# Side-chain replacements in a minibinder against a potential acrAB operon repressor

The target is a potential acrAB operon repressor from Mycobacteriales.

Target sequence: MASKAAGQRRRPTQERAKATREHILDTAARLFGERGIANTSTNRIAADAGMSIGTVYRYFSDRTVIVEELLARLLENIEKRATESIFDRSDASMHELTARLLNSIAEELVANALLVRALVAGVQFYSSGIPEFEPRLRLLIKVLLIQVLGPGDDHEYDVMTFVMINTGFSAVLRASAIEFDERQRREAIDMTAHMIGDWIEAEAARRSGAGAPVPRLR

Starting binder sequence: MREKLIKKLEKIAKDPSLPQSVRMWLEKAIERVKEQNLSDLLFEILLDALESTDDPGVIENIAKEI

Every structure and binding outcome described here is computed, and none has been measured.

Step 1. V58F is predicted to bind worse than the starting design. Val58, in the binder's fourth helix, rests against Gly150 and Pro151 in a target loop. With phenylalanine there, the binder cannot be placed reliably on the target, perhaps because the ring is too large to fit against this loop.

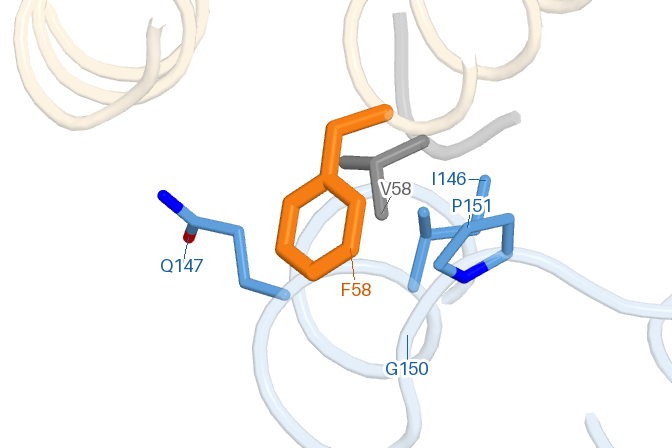
V58F, with the old side chain in gray, the new one in orange, and target residues Ile146, Gln147, Gly150 and Pro151 in blue. Only one of the repeated predictions is pictured each time, with dashes for its possible hydrogen bonds; the text follows the consensus of the predictions, so the two can differ.

Step 2. With E65Q, predicted binding is worse. The binder's Glu65, in the fourth helix, touches target Leu139 and forms a salt bridge with Lys142, although it also lies near the negatively charged Asp158. Glutamine still touches Lys142, but trades the salt bridge for a hydrogen bond and loses Leu139. A side chain this long may need those interactions to earn its place.

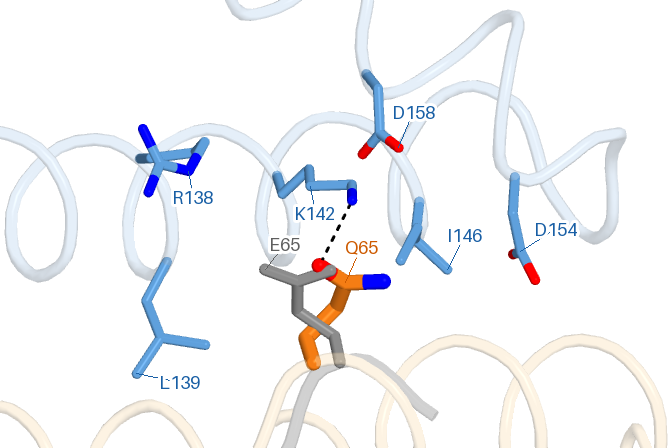
E65Q beside target Leu139, Lys142 and Asp158.

Step 3. L42Y and D55S together are predicted to bind worse. Binder Leu42, in the third helix, lies against target Leu139 and Leu140, while Asp55, in a binder loop, meets target Pro151. The variant gives no dependable complex, so the loss cannot be assigned to either the larger ring or the shorter loop residue.

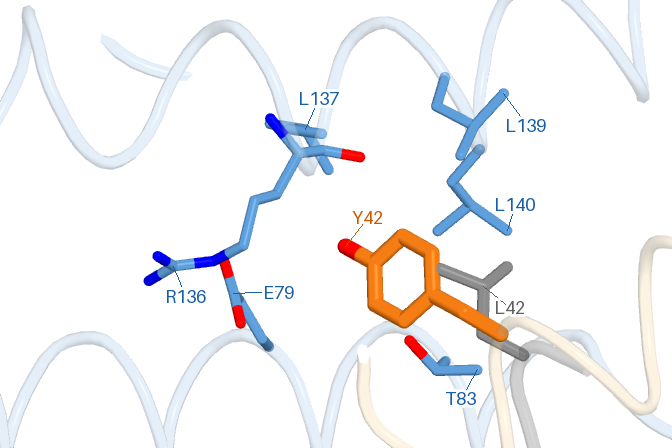
L42Y beside target Glu79, Leu139 and Leu140.

Step 4. Pairing N61G with E65M makes predicted binding worse. Asn61, in the binder's fourth helix, touches target Ile146 and hydrogen bonds to Asp154 and the backbone of Gly152; glycine only grazes Ile146. Met65 reaches target Lys142, Ile146 and Tyr157 without a salt bridge, and binder Ile62 loses its contact with Ile146. The new packing apparently fails to make up for these losses.

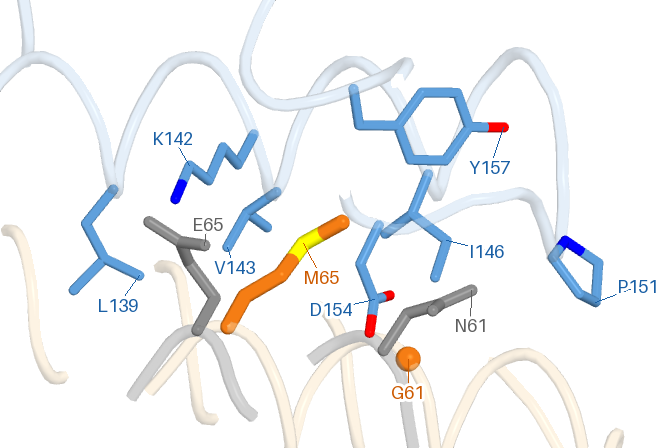
N61G and E65M beside target Lys142, Ile146, Asp154 and Tyr157.

Step 5. I66V is predicted to bind about the same and is not kept. The binder's last residue only brushes target Leu139, whether it is isoleucine or valine, so removing one carbon probably costs the interface little.

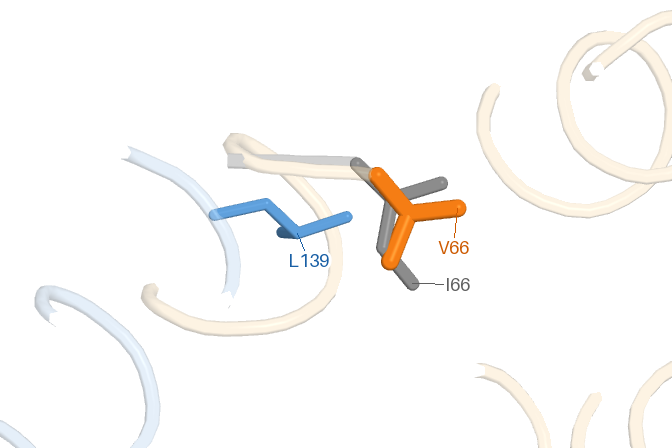
I66V beside target Leu139.

Step 6. The design with N61T and K64H is predicted to bind worse. Thr61 lies against target Ile146 and Tyr157 but lacks both hydrogen bonds of asparagine. One helical turn along, His64 touches and hydrogen bonds to target Asp154, where lysine forms a salt bridge. Weaker polar pairing is a plausible cause, though either replacement could be responsible.

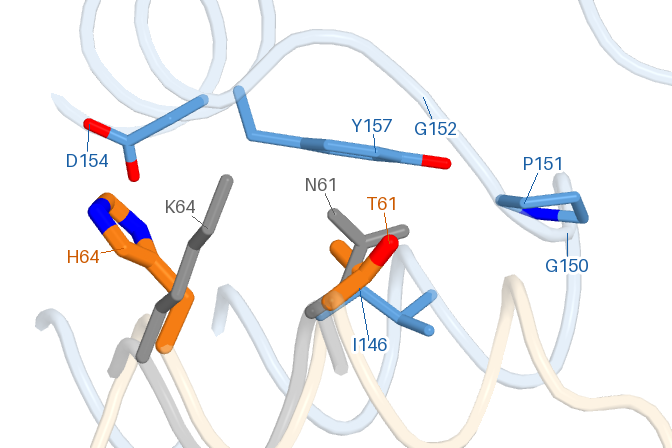
N61T and K64H beside target Ile146, Gly152, Asp154 and Tyr157.

Step 7. I62L leaves predicted binding essentially unchanged and is set aside. In the binder's fourth helix, leucine keeps isoleucine's contact with target Ile146 and adds Val143. Meanwhile binder Ile45 loses touch with target Leu140, so the gain and the loss may cancel.

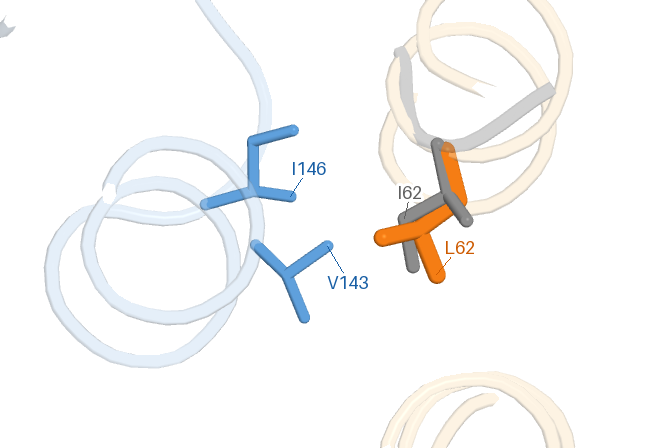
I62L beside target Val143 and Ile146.

Step 8. E65K is predicted to bind worse. The replacement puts a positive charge where glutamate pairs with target Lys142. Repulsion between the two lysines is a reasonable guess, but the modelled complex is too uncertain to show it.

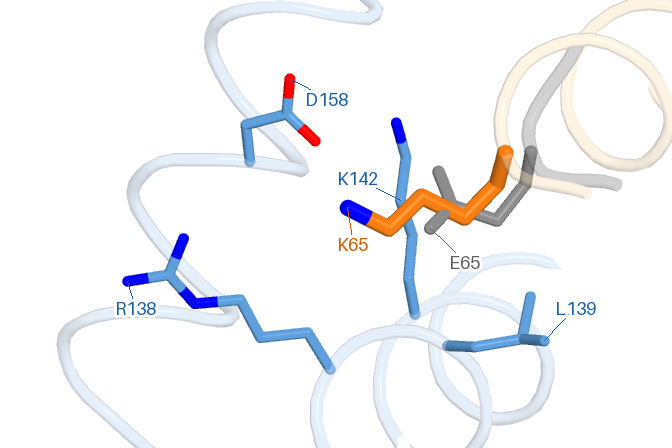
E65K beside target Arg138, Lys142 and Asp158.

Step 9. For D48W, the prediction is worse binding. In the starting design, Asp48 on the binder's third helix forms salt bridges with target Arg89 and Arg218. Tryptophan has no charge and is much bulkier. Its ring may be hard to accommodate, although there is no trustworthy bound structure in which to check this.

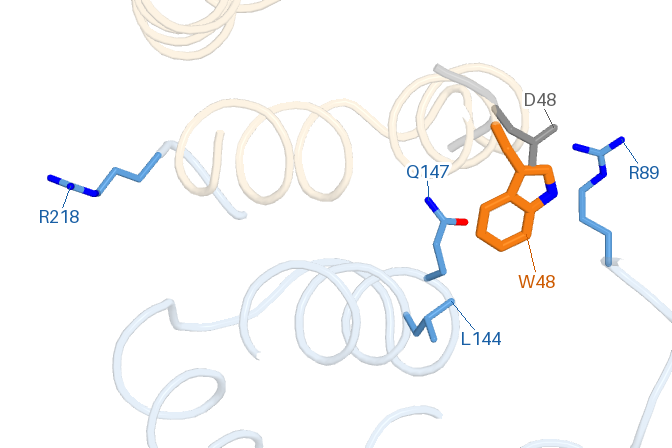
D48W beside target Arg89, Gln147 and Arg218.

Step 10. L38G is predicted to bind worse. Leu38 sits in the loop before the binder's third helix and leans on target Leu139. With glycine, the binder has no well-defined position on the target. The missing hydrophobic contact, a more flexible loop, or both could account for this.

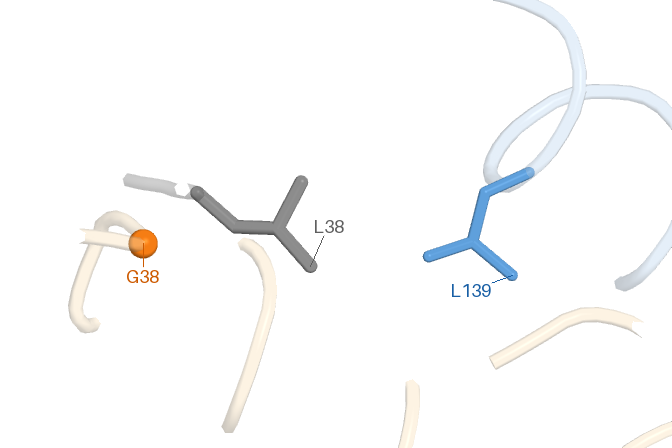
L38G beside target Leu139.

Step 11. With L46W, the design is predicted to bind far worse. Leu46, in the binder's third helix, nestles against target Leu139 and Val143, a natural match of aliphatic side chains. No reliable complex emerges with tryptophan. Both residues are hydrophobic, which suggests that size and shape are the problem.

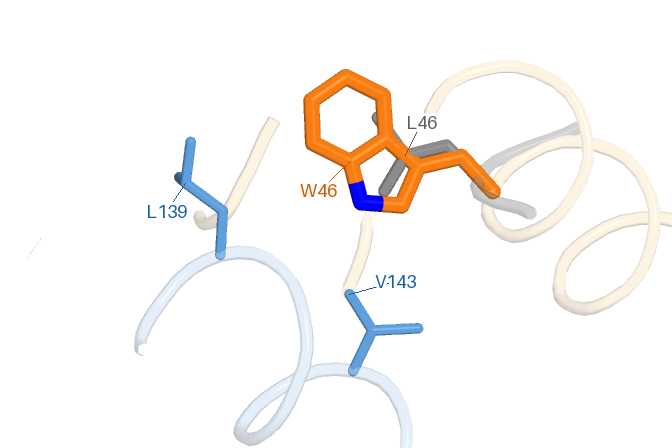
L46W beside target Leu139 and Val143.

Step 12. I45Y is predicted to bind better and becomes the best design so far. Ile45, in the binder's third helix, touches target Phe87 and Leu140. Tyrosine keeps these and extends to Thr83, Ile86 and Val143, while hydrogen bonding to Gln147 and the backbone of Leu144. Binder Ser39 also gains a hydrogen bond to target Glu79. The site around position 45 seems to suit a ring that covers hydrophobic surface and carries a polar tip.

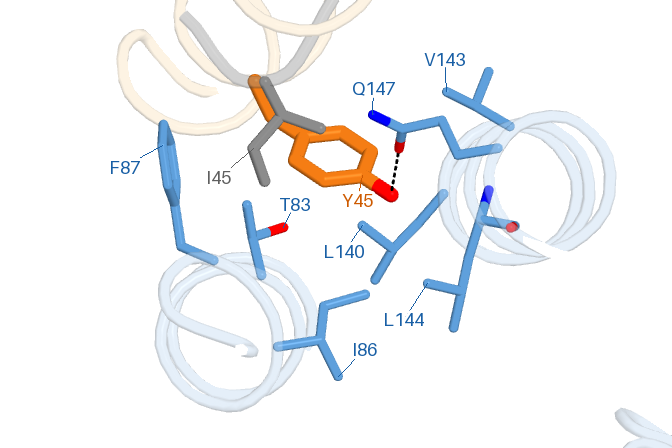
I45Y beside target Thr83, Phe87, Leu140, Leu144 and Gln147.

Step 13. Against that tyrosine design, Y45M is predicted to bind worse, so Tyr45 stays. Methionine contacts target Thr83, Phe87, Leu140 and Leu144, but gives up Ile86, Val143 and both hydrogen bonds. A new salt bridge between binder Glu65 and target Arg138 does not rescue it. Flexible hydrophobic bulk appears to be an incomplete substitute for the ring and its hydroxyl.

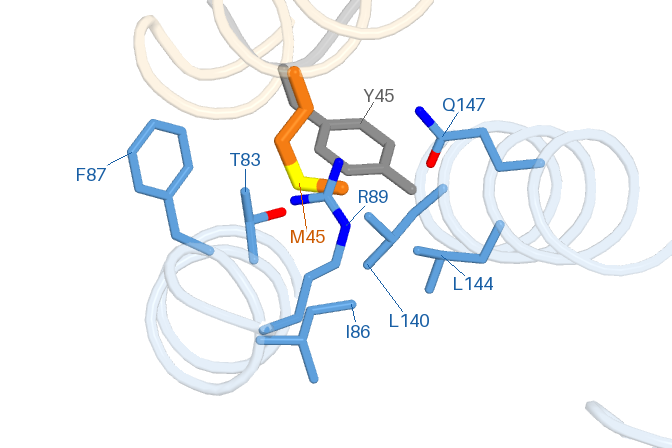
Y45M beside target Ile86, Phe87, Leu144 and Gln147.

Step 14. Adding V58I and E65A gives a design predicted to bind far better, and both join Tyr45 in the best design so far. Binder Val58, which in the tyrosine design touches target Ile146 and Pro151, becomes an isoleucine lying on Gly150 and Pro151. Ala65 still touches target Lys142, losing the salt bridge and the Leu139 contact but also the like-charge encounter with Asp158. Binder Lys64 now packs against target Asp154. A closer fit at the loop, or less bulk and repulsion at position 65, could explain the gain; this step cannot separate them.

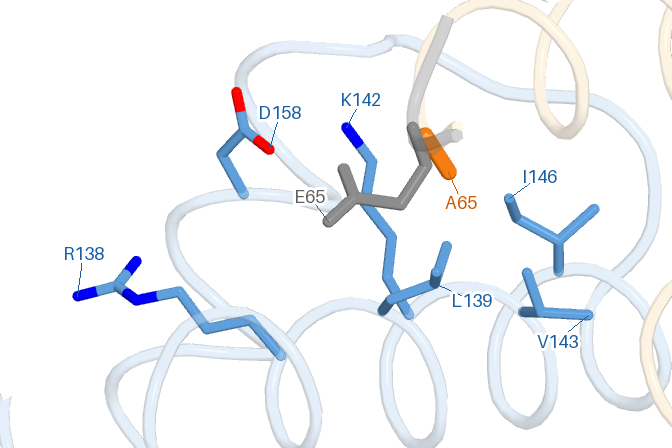
E65A beside target Leu139, Lys142 and Asp158.

Step 15. L41K with I58V is predicted to bind about as well, so Leu41 and Ile58 remain. In the binder's third helix, lysine meets the same target residues as leucine (Thr83, Glu84 and Phe87), presumably through its hydrocarbon stem. Valine likewise keeps target Gly150 and Pro151. This hints that Ala65 matters more than Ile58 in the previous step, although Lys41 could be masking a loss.

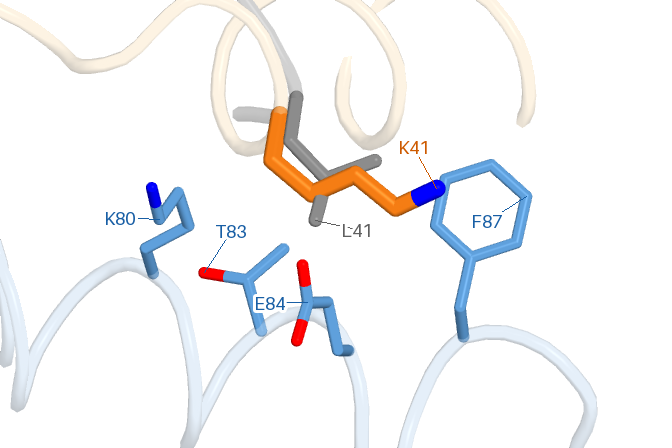
L41K beside target Thr83, Glu84 and Phe87.

Step 16. D48K makes no clear difference to predicted binding and is not carried forward. In the best design so far, binder Asp48 rests on target Phe87 without its earlier salt bridges, and lysine does the same. Binder Tyr45 loses its hydrogen bond to the backbone of target Leu144 at no evident cost. Charge at position 48 seems to matter little in this design.

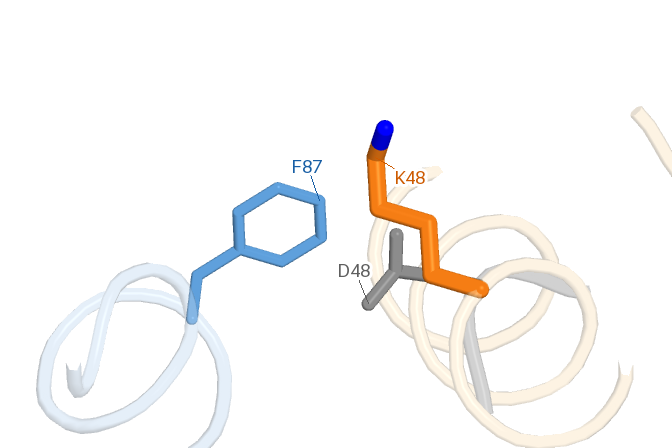
D48K beside target Phe87.

Step 17. N37Q is predicted to bind much the same, and Asn37 stays. This binder loop residue only skims target Glu132 and Arg136, and glutamine skims Arg136 alone. The position is probably too peripheral for such a mild replacement to register.

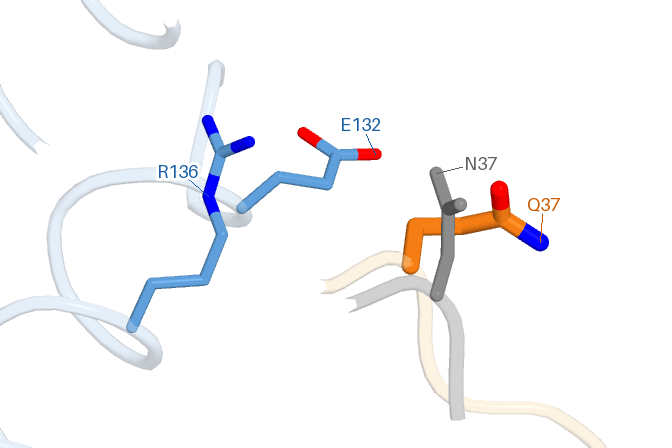
N37Q beside target Glu132 and Arg136.

The best design overall is the one from step 14, carrying I45Y, V58I and E65A. It is predicted to bind far better than the start, and its interface is modelled with confidence.

Final binder sequence: MREKLIKKLEKIAKDPSLPQSVRMWLEKAIERVKEQNLSDLLFEYLLDALESTDDPGIIENIAKAI

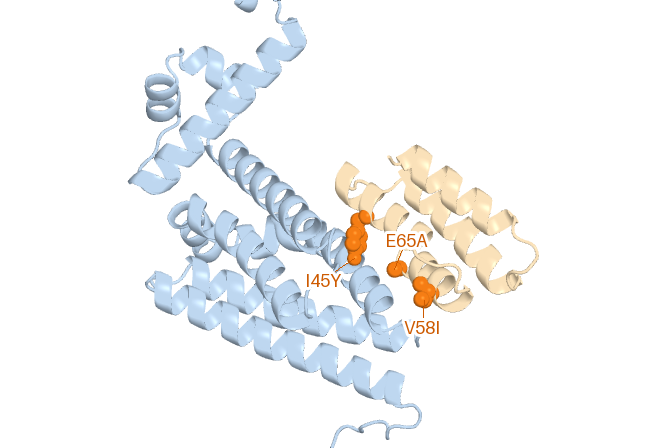
The whole final complex, with the target in pale blue, the binder in pale orange, and the side chains from I45Y, V58I and E65A as orange spheres.

The predictions favor a binder whose third helix and preceding loop cover the target's hydrophobic Phe87, Leu139, Leu140 and Val143. At binder position 45, tyrosine does best of the residues tried, combining broad packing with hydrogen bonding. Leucines suit positions 38 and 46, and probably 42, which is varied only in a pair. Along the fourth helix, the favored pattern is isoleucine or valine at 58 against target Gly150 and Pro151, and isoleucine or leucine at 62 against target Ile146. Paired replacements also support keeping Asn61 and Lys64 near target Gly152 and Asp154, with a small alanine at 65 beside target Lys142.

Binder positions 37 and 66 tolerate conservative replacements, and 41 and 48 appear to accept lysine. The predictions disfavor glycine at 38, glutamine or lysine at 65, and large aromatic side chains at 48, at 58 and above all at 46.